# Shaping a nanobody against a bacterial hydrolase

The target is a bacterial hydrolase, represented by an 83-residue sequence that may be one domain of the protein.

Target sequence: MPCPVCGYHTFEVLGAWDTCSVCGWNSDPVQETMPDDPTGGNGISLNEARGNYEMLGAISEAKLSEVDPNGTKKYPRSEQFRT

The binder is a nanobody of 117 residues, which starts as: EVQLVESGGGLVQTGGSLRLSCTASGSISSLNGMGWYRQVPGTQYELVAGITDYGSTYYEDSVKGRFTISRDNAKNTLYLQMNSLKPEDTGMYYCAGGDPRLSRSSWGQGTQVTVSS

Predicted starting complex, target first:
């Protein structure tokens, strides 16, 4: 299942509160249905996390040291996140 | 790592009710959220309902108004009240919860729900 932030297929099931090893997003089904809502365990909204991933390669600076630096080589990525 | 055990499944007629319980081996208040998933063998898991550590809830459209997720932190237990059951609700129901310190959520072994017509 593609991560809603980075598009890499790091999840077996969406909305189960697993953490994406590529970008650090915790799959929160409430935030994923309300993409501008910062309320939840991620501390930022889905759309904010998407913007941060584009700039930083993770959902936040704090997550940069926690993500797998080779994660983009381990998982396929959905086409809609390419380019 | 928290261990989760589901109970309360069974055979019920269409229009009936069941209450599922998920008991944790440790505190559920430290989890980012918990949820109920269902699967018919040979299909993908379907998120049925979820509840966050802030108390916000998610329901799949097909169960809205019929199912209610709740939790009791003092008992370390997650519940799913299922009313107005339909044959399409038949499946194995799993409890899952996410610890923010771990990359993988914890899952129970499942409890079978069968709704006869």
């Amino acid at each position: 299942m593609p991560c809603p932030v980075c598009g890499y297929h790091t999840f077996e099931v969406l909305g189960a509160w697993d953490t994406c090893s590529v970008c650090g997003w915790n799959s929160d089904p409430v935030q994923e249905t309300m993409p501008d809502d910062p309320t939840g365990g991620n501390g930022i909204s889905l759309n904010e996390a998407r913007g941060n991933y584009e700039m930083l390669g993770a959902i936040s600076e704090a997550k940069l040291s926690e993500v797998d630096p080779n994660g983009t080589k381990k998982y396929p990525r959905s086409e809609q996140f390419r380019t | 790592e928290v261990q989760l055990v589901e109970s309360g499944g069974g055979l019920v007629q269409t229009g009936g009710s069941l209450r599922l319980s998920c008991t944790a081996s440790g505190s559920i208040s430290s989890l980012n959220g918990m949820g109920w998933y269902r699967q018919v063998p040979g299909t993908q898991y379907e998120l049925v309902a979820g509840i966050t550590d802030y108390g916000s809830t998610y329901y799949e459209d097909s169960v809205k108004g019929r199912f209610t997720i709740s939790r009791d932190n003092a008992k370390n237990t997650l519940y799913l009240q299922m009313n107005s059951l339909k044959p399409e609700d038949t499946g194995m129901y799993y409890c899952a919860g996410g610890d923010p310190r771990l990359s993988r959520s914890s899952w129970g072994q499942g409890t079978q729900v069968t709704v006869s017509s």

Numbering runs sequentially along each chain, without an antibody scheme. The site on the target includes the strand residues W17, D18, T19 and N26, a loop carrying V13, G15 and A16, and another carrying T39, G40 and G41. Target helices supply P29, V30 and T33, as well as K63, E66 and V67. All structures and binding effects described here are computed rather than measured.

Below, target residues are always labelled as such, and the rest belong to the binder. At the start, the framework aromatics Y37, Y45 and W107 gather around target V13, while L47 rests on target P29. CDR1 meets target W17 and N26, CDR2 covers target P29, V30, T33, T39 and G40, and CDR3 hydrogen-bonds to target A16, D18 and T19. Each trial makes one or more swaps in the parent, the best design so far, and is judged against it.

## The CDR2 and CDR3 loops

Trial 1 is Y54->V/G98->I. In CDR2, Y54 lies against target T39 and G40, while G98 in CDR3 only grazes target W17. The variant is predicted to bind far less avidly than the parent. It cannot be placed reliably on the target, so its contacts offer no explanation. Valine lacks the reach of tyrosine and isoleucine adds bulk where there was none, so either swap could be responsible.

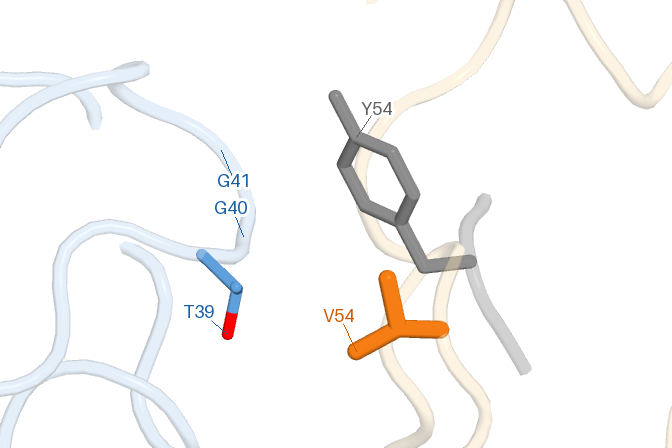
Y54->V is shown with target T39, G40 and G41, with the old side chain in gray, the new one in orange and target residues in blue. Here and below, any dashes link polar atoms that lie close in one sampled model; the text goes by what most predictions agree on, which may be fewer bonds.

Trial 2, P100->G, replaces a CDR3 proline that has no lasting contact with the target. Modelled in the complex, the variant is seemingly a stronger binder. The backbone of G100 hydrogen-bonds to target T19 and K63, although N32 stops leaning on target W17. Proline restricts the backbone and has no amide hydrogen to donate, so glycine probably frees the loop to meet these polar partners. This design becomes the parent.

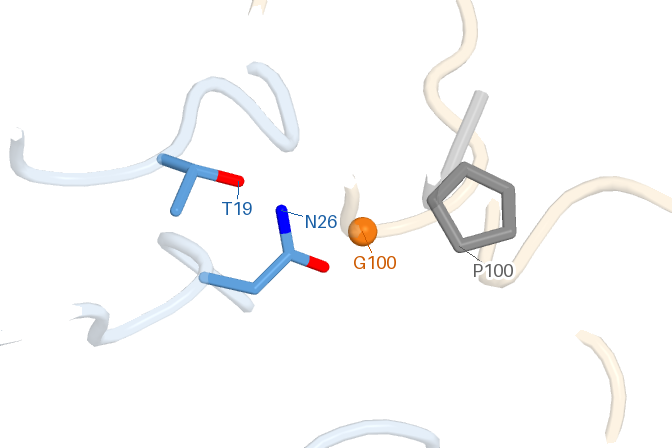
P100->G is shown with target T19 and N26.

Trial 3 is S103->R/S105->N. S103 brushes target D18 and T19. S105 hydrogen-bonds to the backbone of target A16, and to target D18 through both side chain and backbone. The modelled complex suggests that the pair tightens binding, and both swaps carry forward. R103 remains as peripheral as the serine. N105 trades the side-chain bond to target D18 for close packing against it and keeps the other bonds, while L102 gains contact with target V67. A better-seated CDR3 is a plausible reason, but neither swap can be credited alone.

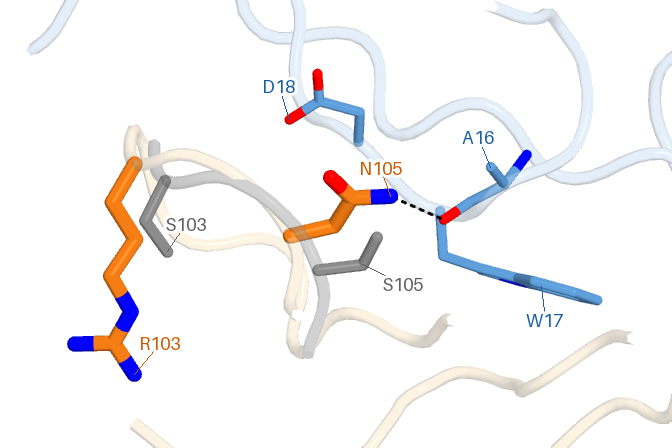
S103->R/S105->N is shown with target A16, W17 and D18.

Trial 4 is G97->R/G100->S. G97 makes glancing contact with target A16 and W17, and the G100 backbone bonds to target T19 and K63. Together the swaps are expected to yield a much looser binder, and the parent stands. No dependable binding arrangement emerges. Arginine may not fit at 97, or serine may disfavor a loop shape that glycine allows at 100.

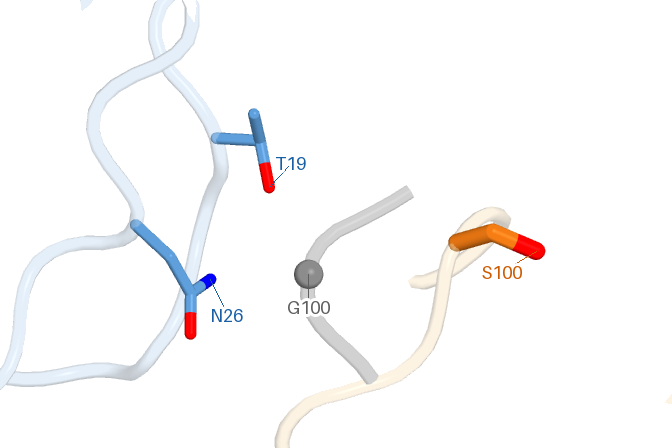
G100->S is shown with target T19 and N26, the variant overlaid on the parent's pose.

Trial 5 is Y58->I/R101->K. Y58 in CDR2 rests on target P29 and T33, and R101 bonds through its backbone to target T19. With these swaps in place, predicted binding rises, and both join the parent. I58 now sits against target P29 and V30, K101 keeps the backbone bond, and R104 settles against target D18. Branched, nonpolar isoleucine plausibly suits the proline and valine surface, though the lysine could also contribute by adjusting CDR3.

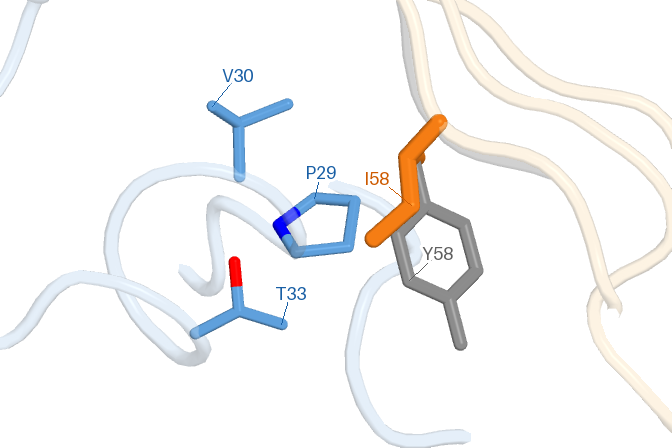
Y58->I is shown with target P29, V30 and T33.

## Around target A16, W17 and D18

Trial 6 is G97->T/N105->R. G97 skims target A16 and W17. N105 bonds to the backbone of target A16, and holds target D18 by packing and a backbone hydrogen bond. The variant is expected to bind much less avidly than the parent.

T97 only grazes target A16. R105 forms a salt bridge with target D18 but loses the backbone bond to it. Nearby, L102 leaves target K63, and R104 loses both its bond to the backbone of target T10 and its packing on target D18. Added bulk at either position may displace the loop, at a cost that the new charge pair does not repay.

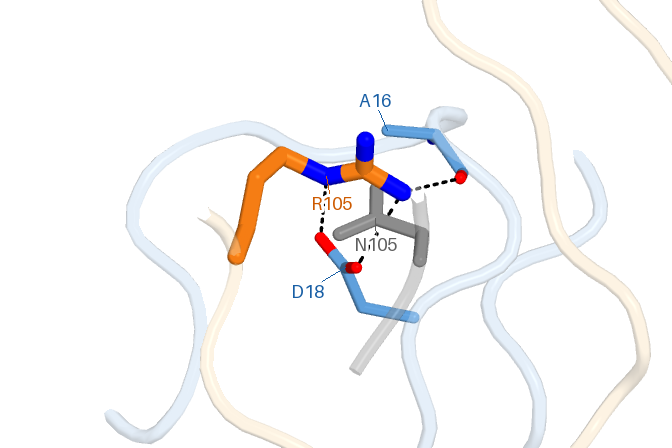
N105->R is shown with target A16 and D18, the parent overlaid on the variant's pose.

Trial 7, G33->V/N105->Y, changes a CDR1 glycine lightly touching target W17, along with the asparagine that engages target A16 and D18. In the model, this variant appears a far weaker binder. Its position on the target is too uncertain to read contacts from. Both swaps enlarge a residue, so crowding at either is possible.

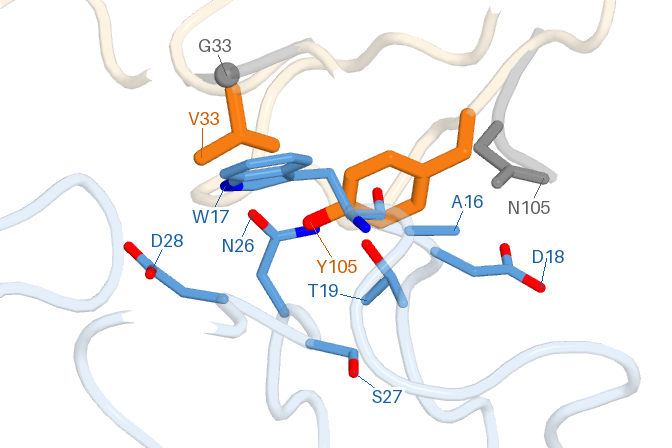
G33->V/N105->Y is shown with target A16 to T19 and N26 to D28, the variant overlaid on the parent's pose.

Trial 8 makes G98->I alone, at a glycine just in reach of target W17. The modelled complex suggests that this greatly loosens binding. I98 presses against target W17, P29 and V30, but the nanobody now sits differently on the target. The likely reading is that isoleucine does not fit the original arrangement, so its new hydrophobic contacts come at the expense of the wider fit. This swap may also account for trial 1, though that does not clear Y54->V.

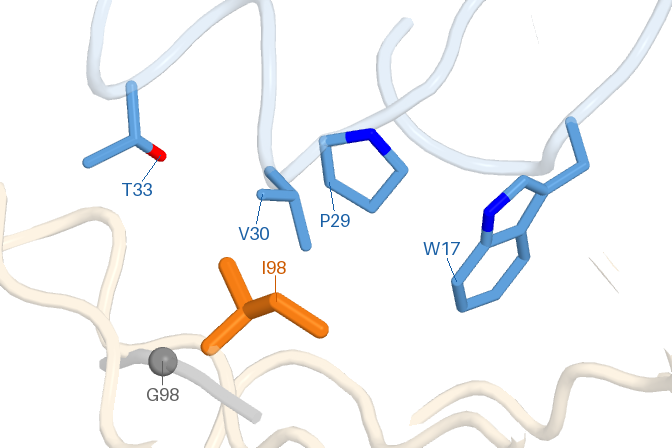
G98->I is shown with target W17, P29, V30 and T33, the parent overlaid on the variant's pose.

## Residues flanking the target's strands

Trial 9 is N32->R/R104->K. N32 hydrogen-bonds to target N26. R104 lies along target D18, forms a salt bridge with it and bonds to the backbone of target T10. The swaps are predicted to yield a looser binder. R32 reaches target G41 instead, touching it and bonding to its backbone. K104 retains only the salt bridge, and L102 loses target K63. Lysine preserves the charge but lacks arginine's broad, flat hydrogen-bonding group, which may matter here, as may the lost bond to target N26.

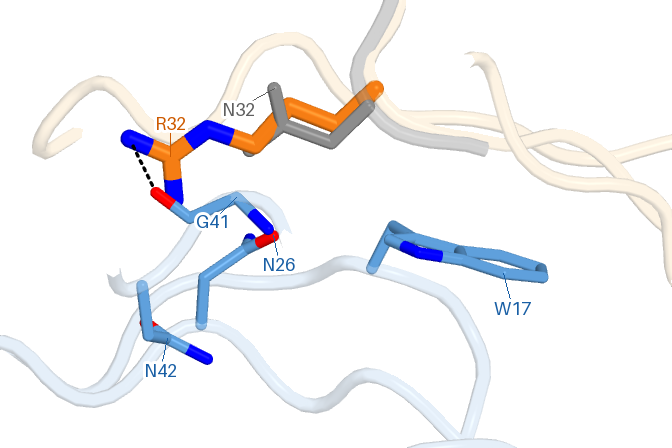
N32->R is shown with target W17, N26, G41 and N42.

Trial 10 is T52->S/G97->D. T52 in CDR2 rests against target V30, and G97 lightly meets target A16 and W17. With both in place, computed binding falls sharply. The model finds no trustworthy placement. Serine removes a methyl group beside a nonpolar target residue, while aspartate brings charge into what may be a tight space, and the trial cannot separate these effects.

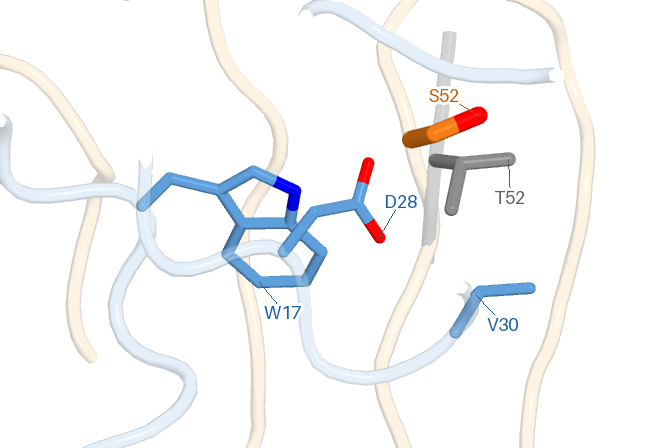
T52->S is shown with target W17, D28 and V30.

## The base of CDR3

Trial 11 makes N105->Y alone, replacing the residue that bonds to target A16 and D18. The variant is predicted to bind far less avidly than the parent. Y105 finds no stable partner, and L102 comes away from target K63, E66 and V67. The ring seems unable to take asparagine's place, disturbing other parts of the loop as well. A loss like that in trial 7 therefore does not require G33->V.

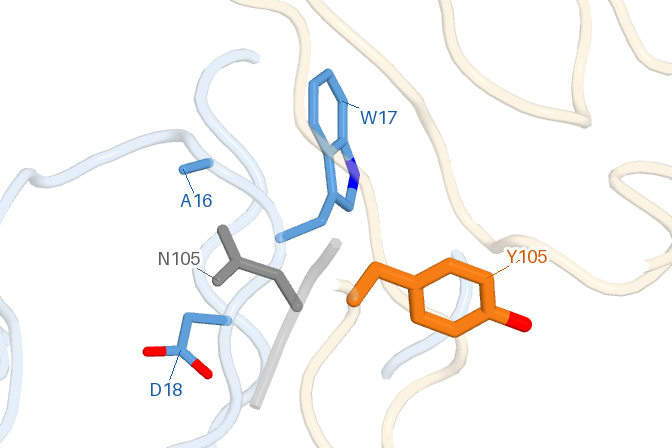
N105->Y is shown with target A16, W17 and D18.

Trial 12, N105->G, removes the side chain that bonds to target A16 and lies against target D18. Modelled with the target, the variant looks a much weaker binder. G105 keeps only the backbone bond to target D18. L102 loses target K63, and R104 gives up its bond to target T10 and its packing on target D18. Excess bulk thus cannot be the whole story at 105: a compact polar side chain probably helps hold the neighboring residues in position.

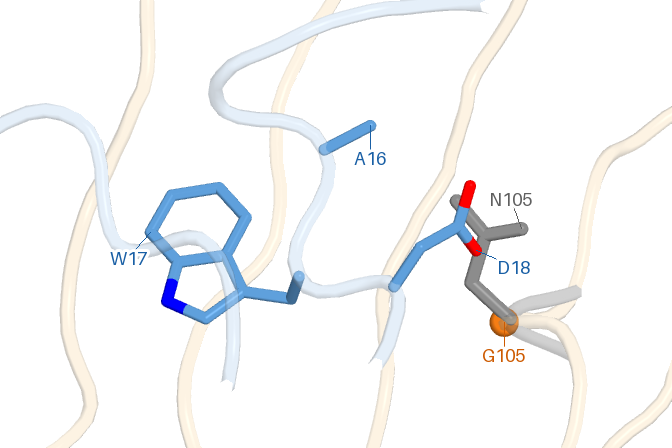
N105->G is shown with target A16, W17 and D18.

Trial 13 is G97->N, at the glycine that brushes target A16 and W17. Modelling suggests that the swap severely loosens binding. No reliable complex is found, so the cause must be inferred. Arginine, threonine and aspartate at 97 each came with another swap, but asparagine shows that a change here suffices. All these results fit a position with little room, or one needing glycine's backbone freedom.

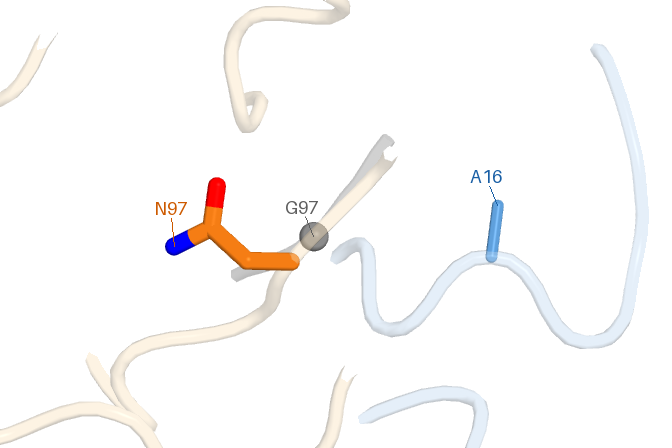
G97->N is shown with target A16.

## The loops facing target N26, V30 and T39

Trial 14 is N32->D/G100->P. N32 bonds to target N26, and in the current parent the G100 backbone bonds to target K63. Applied together, the swaps yield a looser binder in the prediction. D32 only skims target W17, N26 and G41, and P100 has no persistent contact. K101 loses its bond to target T19, and L102 leaves target T19 and K63.

There are gains too: I58 meets target T33, and R103 bonds to target T19 and the backbone of target G24. These apparently do not compensate. A penalty for restoring proline agrees with trial 2, although the aspartate may share the blame.

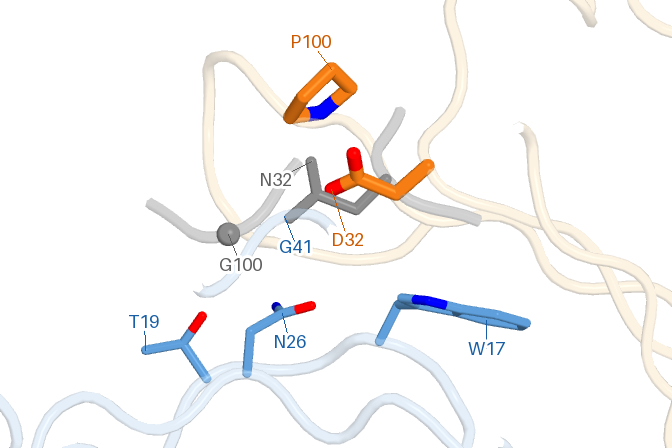
N32->D/G100->P is shown with target W17, T19, N26 and G41.

Trial 15 is T52->V/Y54->G. T52 contacts target V30. In this parent, Y54 covers target T39 and G40 and hydrogen-bonds to target D28 and the backbone of target T39. With the swaps in place, predicted binding falls. V52 leans on target W17 instead, G54 makes no sustained contact, and Y37 parts from target V13. Losing tyrosine's ring and hydroxyl is a plausible cause, but the valine's share is unknown.

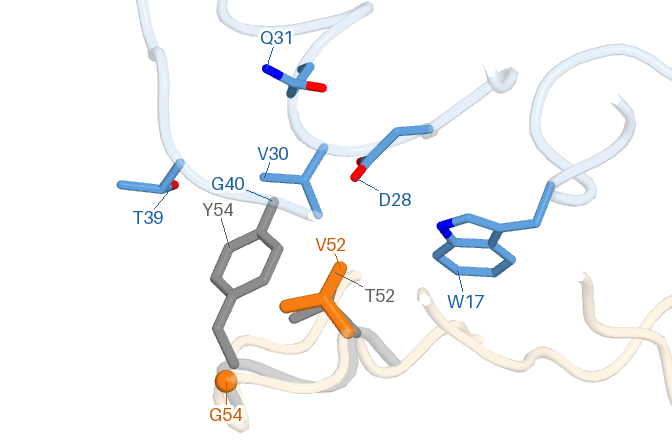
T52->V/Y54->G is shown with target W17, D28, V30, Q31, T39 and G40.

## CDR1 beside target W17

Trial 16 is G33->S, at a glycine in faint contact with target W17. The variant is expected to bind far less avidly than the parent. It has no well-defined placement to inspect. Serine is a small addition, which suggests that there is very little space here or that the backbone shape depends on glycine.

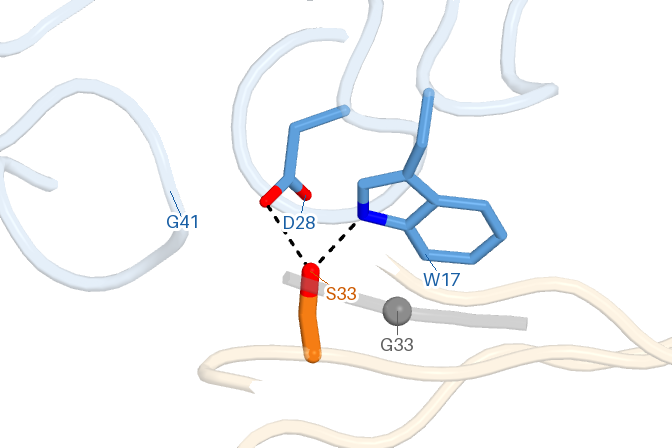
G33->S is shown with target W17, D28 and G41.

Trial 17, G33->N, puts an amide side chain at the same spot bordering target W17. As modelled, the variant is seemingly a far weaker binder. Again the complex is too uncertain to supply contacts. Together with serine, and consistent with valine in trial 7, this points to a steric or backbone constraint that polarity does not relieve.

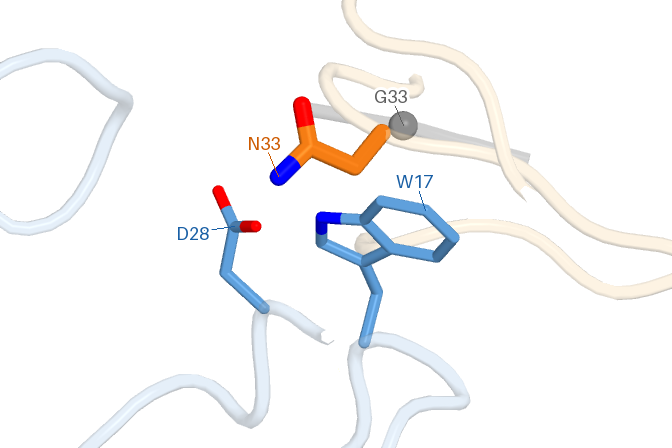
G33->N is shown with target W17 and D28, the variant overlaid on the parent's pose.

Trial 18 is G35->N, at another CDR1 glycine that just reaches target W17. The model suggests that the swap greatly loosens binding, and the parent stands. No credible arrangement is available to explain why. One inference is that G35, like G33, G97 and G98, leaves room for the target's bulky tryptophan. A residue can matter a great deal while touching very little.

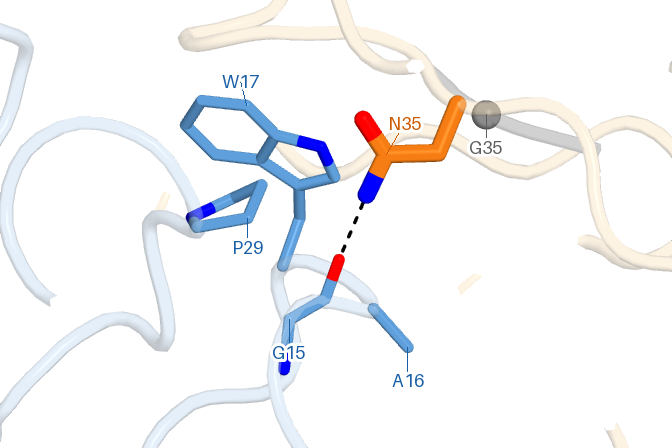
G35->N is shown with target G15, A16, W17 and P29.

## The whole interface

The best design is the one made in trial 5, carrying Y58->I/P100->G/R101->K/S103->R/S105->N. It is predicted to bind far better than the starting nanobody, and its interface is modelled with confidence.

Final sequence: EVQLVESGGGLVQTGGSLRLSCTASGSISSLNGMGWYRQVPGTQYELVAGITDYGSTIYEDSVKGRFTISRDNAKNTLYLQMNSLKPEDTGMYYCAGGDGKLRRNSWGQGTQVTVSS

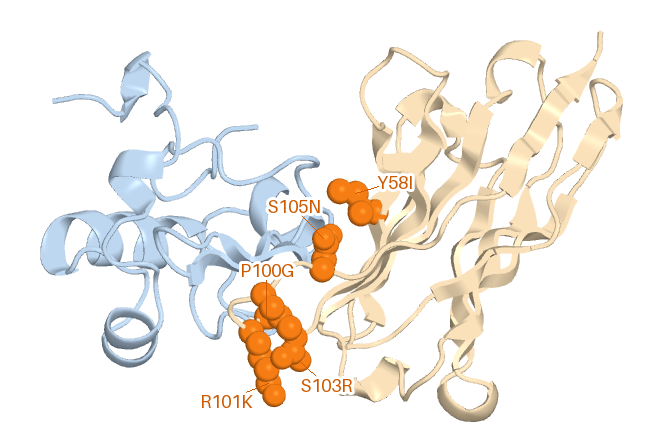
The whole final complex is shown with the target in pale blue, the binder in pale orange and the side chains that differ from the start as orange spheres.

The predictions favor a CDR3 that engages this target through backbone as well as side chains. Glycine is preferred to proline at 100, and the backbones of 100 and 101 bond to target K63 and T19 respectively. Leucine at 102 lies against target T19, K63, E66 and V67, and arginine at 104 links target D18 and T10. Position 105 suits a compact polar residue such as asparagine, able to reach target A16 while staying close to target D18. K101 and R103 belong to the best design, but their individual value is untested.

Elsewhere, the favored interface keeps the aromatics Y37, Y45 and W107 around target V13, with the small or aliphatic L47, T52, S56 and I58 over target P29 and V30. It retains an amide at 32 for target N26, and tyrosine at 54 for target D28, T39 and G40. These preferences rest on modelled contacts and paired swaps, so they are less certain.

The predictions argue most strongly against adding side chains at G33, G35, G97 or G98, and against making 105 bulky or stripping it to glycine. They favor leaving space around target W17 and keeping CDR3 seated, even where a larger residue offers a new salt bridge or hydrophobic contact.